The target is the energy transducer TonB from Gluconobacter, possibly a single domain of it: MKYPKNLLLRQVQDRVSLACQVDPTGHAHGCHITDGRYMEFNQTALVFVEHAIFNPALQNGHPVKDDHYTLHINFRVK

The starting design is an 83-residue minibinder: MNFPGFLIQNPYISEELEPILAEAREKFGEKFYIGLAIDEEDDYYLFAADRKNGRPEPYIFVMMVSDLLEEVEEALEEILAEN

Modelled complex:
């Protein structure tokens, strides 16, 4: 995942929060930003989740849809 | 290696993470299940779940710095402050 160059040069940091639906095969759908201050970070995060494969939620050992999967992406420069 | 809620397809994980994970578990392990990993793109993955009712949520660090332990501790402290 690449740090957006203009924000890197400015040393801007943020925590982007996302919510997605994860289907029983581990693919994410309907991902949206729930918290994030910079469009460049938000868009980078959304592109990342489009290519990610998740472990689906389990109910009695069986994969099921999960409508409330959340994750956090921290862009940090030190 | 598979973490709850996320597949890391390339299981190559640096041994340098072990002391960081051990220290995080020493400080926060009574309240959290904690996992830590790195992928081939040098993205760092913290997996944390509240032991009471938590489903593991990934905290992914896109970092241009070397102090992963400080960032892990800050993330966990923020979660505690919200509860």
């Amino acid at each position: 995942m690449k740090y957006p160059k203009n924000l890197l040069l400015r040393q801007v940091q943020d925590r982007v929060s996302l919510a997605c639906q994860v289907d029983p095969t581990g693919h994410a759908h309907g991902c949206h930003i729930t918290d994030g201050r910079y469009m460049e970070f938000n868009q980078t995060a959304l592109v990342f989740v489009e290519h990610a494969i998740f472990n689906p939620a389990l109910q009695n050992g069986h994969p099921v849809k999960d409508d409330h999967y959340t994750l956090h992406i921290n862009f940090r420069v030190k | 290696m598979n973490f709850p809620g996320f597949l890391i397809q390339n299981p190559y994980i640096s041994e340098e993470l072990e002391p960081i994970l051990a220290e995080a578990r020493e400080k926060f392990g009574e309240k959290f299940y904690i996992g830590l990993a790195i992928d081939e793109e040098d993205d760092y993955y913290l997996f944390a779940a509240d032991r009471k009712n938590g489903r593991p949520e990934p905290y992914i660090f896109v970092m241009m710095v070397s102090d992963l332990l400080e960032e892990v501790e800050e993330a966990l402290e923020e979660i505690l402050a919200e509860n």

The site centers on the target strand running from Y69 to V77. The binder lays its third strand alongside, with P58, I60, V62 and M64 making backbone hydrogen bonds to the target's H72, N74 and R76. On one flank, the binder's N-terminal loop meets the target's F48 and A52 to N55. On the other, glutamates of the binder's second helix form salt bridges with the target's R15, R76 and K78. All structures and outcomes here come from computation, not from experiment.

The first design makes F6L, E57M and V65F. F6 rests on the target's F48, A52 and F54, E57 hydrogen-bonds to its T70 and H72, and V65 lies against its V77 and K78. Introducing these edits is predicted to lower binding. No reliable pose emerges, and the lost ring, the lost carboxylate or the added bulk could each be responsible.

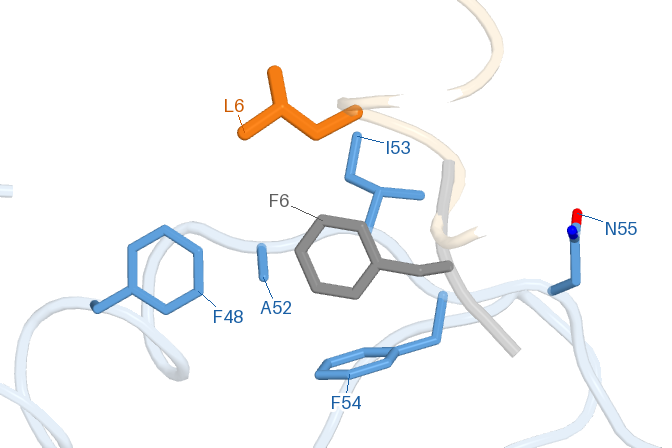
F6L, overlaid on the earlier pose near the target's F48, A52 and F54, with the old side chain gray, the new one orange and target residues blue. Dashes in these pictures mark polar contacts in a single prediction; the text follows the consensus of the predictions, so the two can differ.

Again from the start, the next design makes L7P, K31E and D50T. Only L7 has a steady contact, a backbone hydrogen bond with the target's I53. This variant, modelled in complex with the target, is seemingly a stronger binder, and it becomes the best design so far. P7 packs against the target's F54, while F6 leaves A52 and F54. Proline may stiffen the loop in a useful shape, though E31 and T50, still out of contact, could help indirectly.

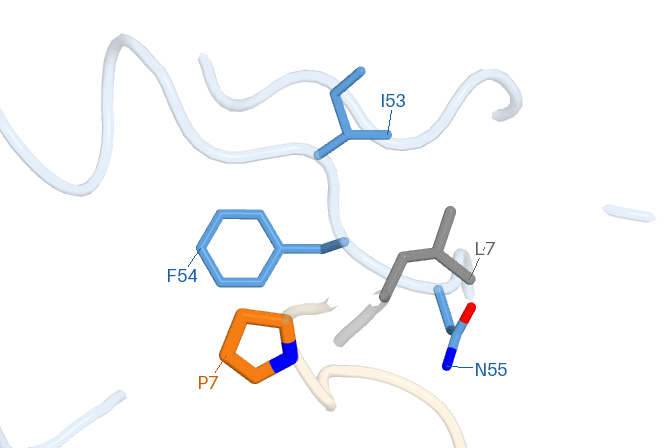
L7P beside the target's I53, F54 and N55.

P11L and Y44A alter a loop residue and a second-strand residue, neither in steady contact with the target. For predicted binding, the pair is very harmful. The complex cannot be modelled with confidence, and the contacts offer no explanation.

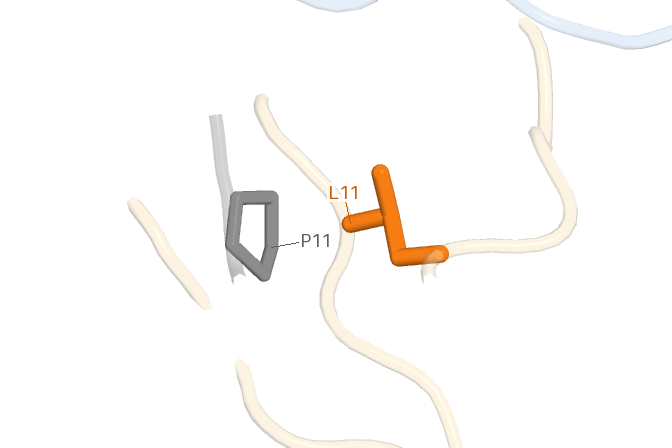
P11L, overlaid on the earlier pose, with no target residue near enough to draw.

Y59R and F61L replace two aromatics on the pairing strand. Y59 lies against the target's R15 and H72, and F61 against its N74 and R76. For the binder carrying both, the modelled association is disfavored relative to the best design so far. R59 keeps H72 but puts a positive charge near the target's R15, and L61 retains only R76. The binder's E71 and E74 also lose their bridges to K78. Repulsion and reduced packing are both plausible causes.

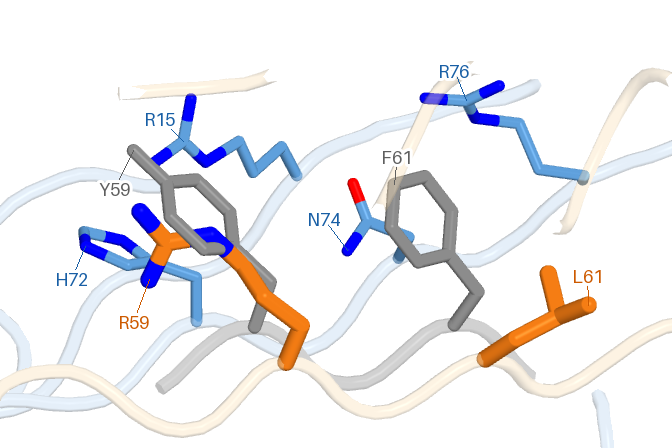
Y59R and F61L with the target's R15, H72, N74 and R76.

E71L and E74T replace helix glutamates that each form a salt bridge with the target's K78. Judged against the best design so far, they confer greatly diminished predicted binding. The pose is uncertain, perhaps because the lysine is left without either partner.

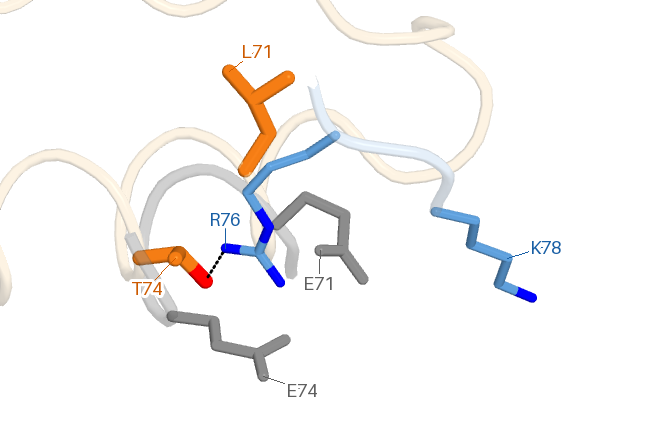
E71L and E74T near the target's R76 and K78.

The next design combines E41Q, at a loop position with no steady contact, with F61L, at the ring covering the target's N74 and R76. It would seem that these edits leave predicted affinity far lower. No dependable pose is found. Leucine may cover that polar surface less well than a flat ring, but E41Q cannot be excluded.

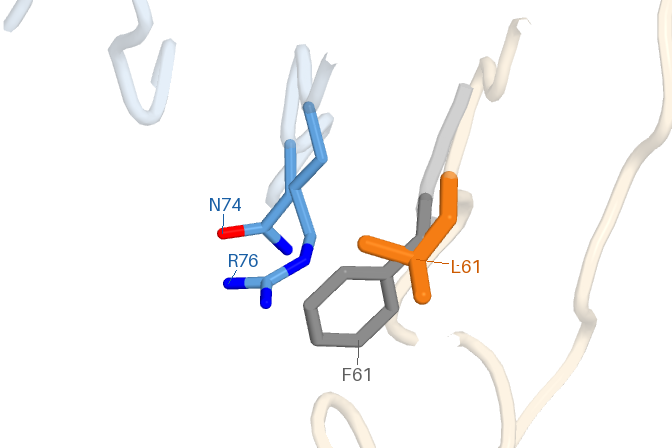
F61L beside the target's N74 and R76.

E57I and E74T follow. E57 packs against and hydrogen-bonds to the target's H72, and E74 bridges to its K78. Introducing them is predicted to leave binding about intact, and the best design so far stays. I57 only grazes the target's T70 to H72, and T74 has no steady contact. The pose shifts, bringing the binder's I8, Q9 and D42 to the target's F48, F54 and K2 respectively, which may offset the losses. Neither glutamate appears indispensable.

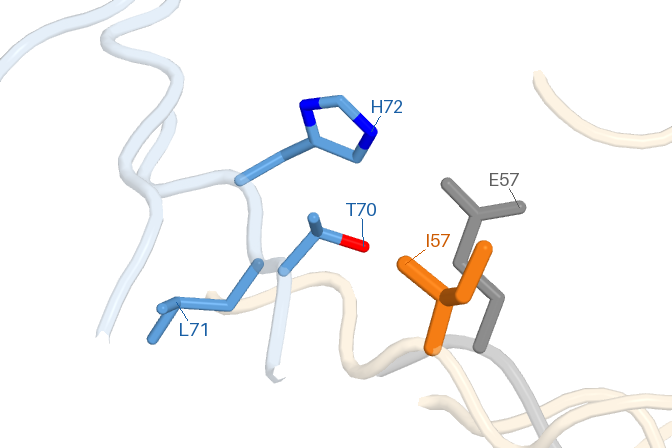
E57I beside the target's T70, L71 and H72.

P4E, G5I and Q9L all fall in the N-terminal loop. P4 touches the target's A57, G5 hydrogen-bonds through its backbone to the target's N55 and Y69, and Q9 leans on its I53. This variant is seemingly a much weaker binder in the model, with no settled pose. Proline and glycine have unusual backbone preferences, so replacing them may distort the loop.

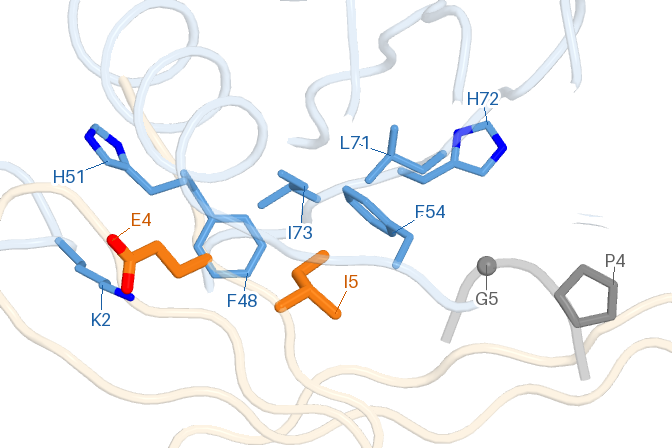
G5I and P4E, overlaid on the earlier pose, with target residues including F48, H51, F54 and L71.

R55E and A75S come next. The binder's R55 hydrogen-bonds to the backbone of the target's H68, and A75 just brushes its R76. For predicted binding, these edits are harmful. E55 loses steady contact and S75 remains marginal. The binder's E71 gains a bridge to R76, but its I60 loses the target's I73. Glutamate cannot donate arginine's hydrogen bond and may be unwelcome near the target's D66.

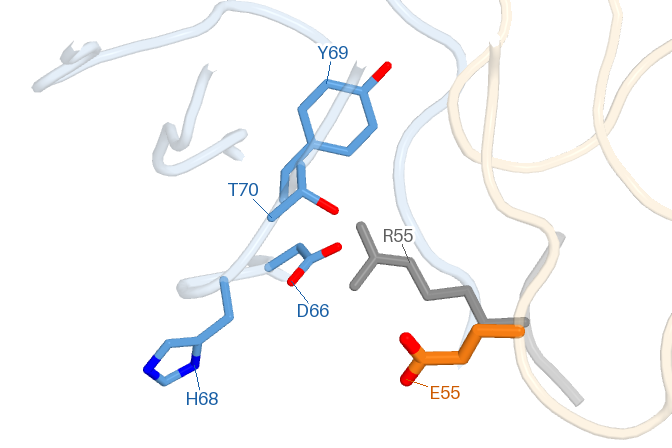
R55E with the target's D66, H68, Y69 and T70.

The next design makes G5F, M64L and A75E. G5 bonds to the target's N55 and Y69, and A75 grazes its R76. M64 packs against the target's Y3 and L8 and pairs with the backbone of R76 and K78. For this binder, the modelled association is strongly disfavored relative to the best design so far. No pose is trustworthy. As with G5I, the loop may lack room for a large side chain, though the other edits confound that reading.

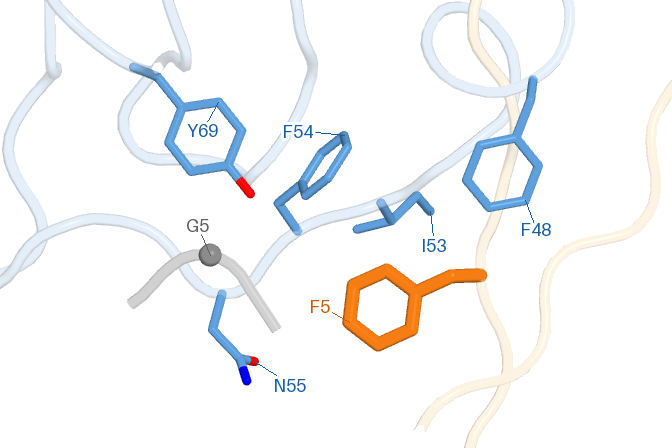
G5F, overlaid on the earlier pose near the target's F48, I53, F54, N55 and Y69.

P4E and Q9N change the residues touching the target's A57 and I53, respectively. Judged against the best design so far, they confer much poorer predicted binding. The placement is unreliable with G5 untouched, so the glycine edit need not explain the earlier result with P4E.

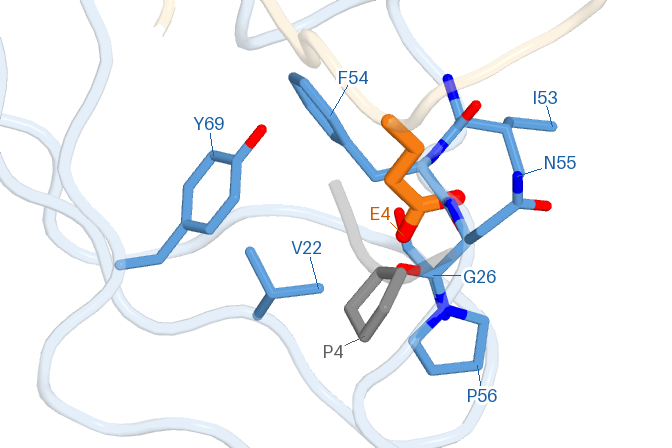
P4E, overlaid on the earlier pose, with target residues including I53 to P56 and Y69.

F6Q and I60V are tried together. F6 now only skims the target's F54 and N55, whereas I60 pairs with its H72 and N74 and packs against its F48 and I73. It would seem that the edits leave predicted affinity much lower. The model finds no convincing pose. Valine, a carbon shorter, may underfill the hydrophobic patch, although the polar Q6 could also unsettle the loop.

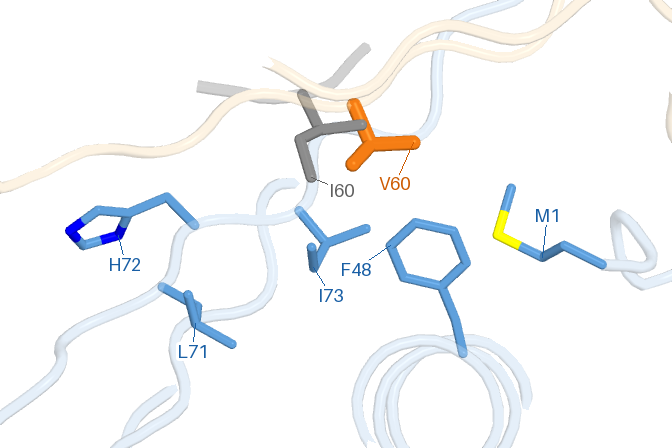
I60V with the target's M1, F48, L71, H72 and I73.

F61L and E71D shrink the side chains facing the target's N74 and R76, and its K78, respectively. Introducing them is predicted to lower binding sharply, and no clear pose remains. Aspartate keeps the charge but may not reach the lysine. Every design with F61L fares worse, though it is never tested alone.

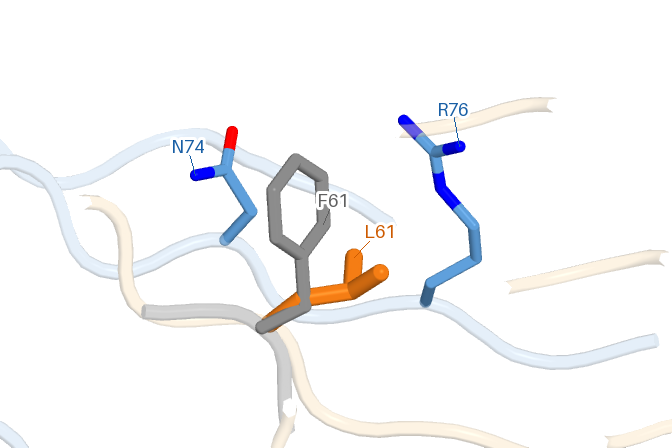
F61L, overlaid on the earlier pose beside the target's N74 and R76.

R55Y and E71I replace the arginine bonded to the target's H68 backbone and a glutamate bridged to its K78. The modelled variant is seemingly a far weaker binder, and its placement is doubtful. Leucine, aspartate and isoleucine at 71 all accompany large drops, suggesting that both charge and reach matter, though each comes with another edit.

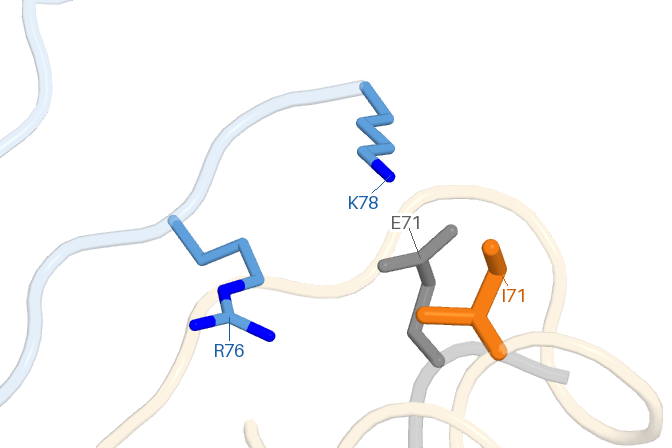
E71I, overlaid on the earlier pose near the target's R76 and K78.

P4A, I60M and E82R span the interface. P4 touches the target's A57, I60 sits on its F48 and I73, and E82 bridges to its R15. For predicted binding, the combination is very harmful. Without a credible pose, possible causes include a looser loop, a poorer fit at 60 and an arginine facing an arginine.

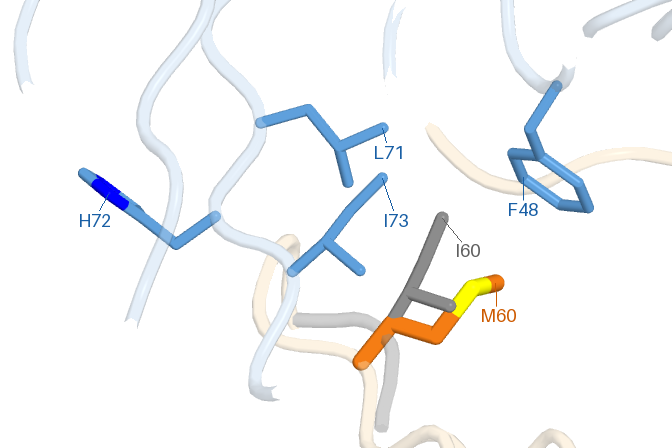
I60M with the target's F48, L71, H72 and I73.

F3I and I38F follow. F3 makes a backbone hydrogen bond to the target's N55, while I38, in the first strand, has no steady contact. For the binder carrying both, the modelled association is strongly favored, making it the best design so far. I3 scarcely meets N55, and F38 stays out of contact. Elsewhere, the binder's D42 reaches the target's K2, and Y44 packs against and hydrogen-bonds to its M1. The benefit seems indirect, perhaps through repacking of the binder, and cannot be assigned to either edit.

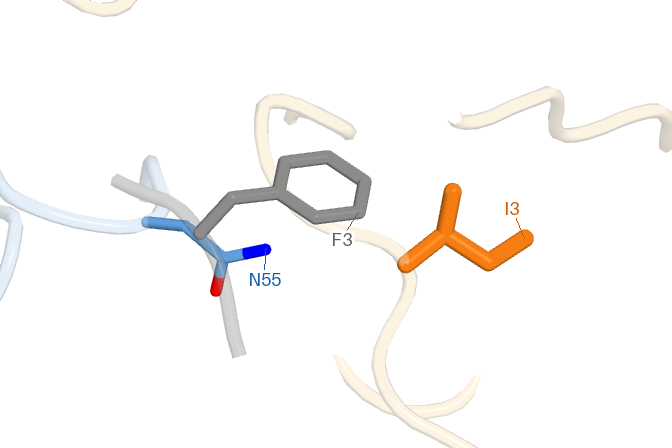
F3I near the target's N55, with the old binder overlaid on the new pose.

G35K, V62I and M64P are made on this new background. G35 has no steady contact. V62 and M64 both pair with the target strand, V62 packing against the target's M1 and F75, and M64 against its Y3 and L8. Judged against the best design so far, the edits confer greatly diminished predicted binding. K35 stays out of contact, and I62 keeps its contacts and adds the target's I73. P64 retains only Y3, and the binder's E71 loses its bridge to K78. Proline lacks an amide hydrogen and probably disrupts the strand pairing. Like leucine, it also lacks methionine's reach.

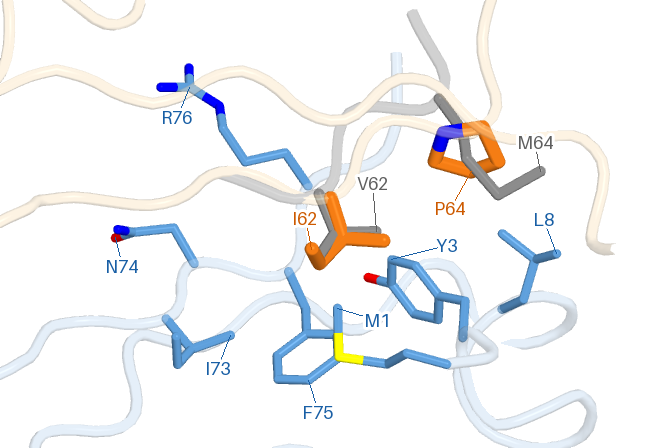
V62I and M64P with target residues including M1, Y3, L8, F75 and R76.

P11L and Y44A are tried again. P11 still has no steady contact, but Y44 now engages the target's M1. It would seem that the pair leaves predicted affinity higher, and both edits are kept. L11 packs against the target's F48. A44 gives up M1, but the binder's D39 hydrogen-bonds to that residue's backbone and L46 packs against it. Removing the ring may let M1 settle closer. The same pair was very harmful before F3I and I38F, so its effect depends on the background.

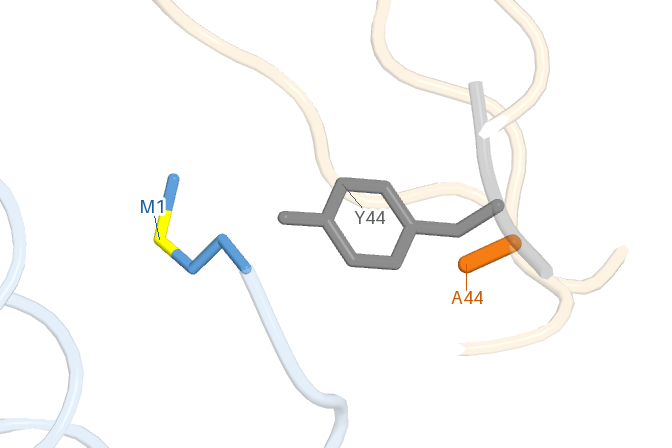
Y44A beside the target's M1.

This design is the best overall, predicted to bind far better than the start and with a confidently modelled interface. It carries F3I, L7P, P11L, K31E, I38F, Y44A and D50T: MNIPGFPIQNLYISEELEPILAEAREKFGEEFYIGLAFDEEDDAYLFAATRKNGRPEPYIFVMMVSDLLEEVEEALEEILAEN

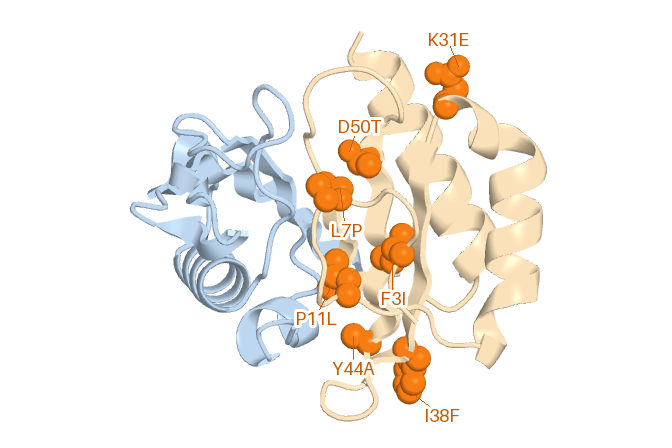
The final complex, with the target pale blue, the binder pale orange and side chains that differ from the start as orange spheres.

The predictions favor a binder that pairs its backbone with the target's H72 to K78 through positions 58, 60, 62 and 64. They favor isoleucine at 60 against the target's F48, a branched hydrophobe at 62 against F75, and methionine at 64 against Y3 and L8. Aromatics at 59 and 61 suit the target's H72, N74 and R76. Glutamates at 71, 78 and 82 complement its K78, R76 and R15, and arginine at 55 suits its D66 and H68.

At the edges, the predictions favor a loop that follows the target's H51 to N55 with P7, Q9 and N10, and sets L11 on F48. They also favor D39, D42 and L46 around the target's M1, with a small residue at 44 once I3 and F38 are present.

They disfavor proline at 64, positive charge near the target's R15, and replacing the binder's P4, G5, R55, I60, F61 or E71. Because edits always come in groups, each of these preferences is an inference.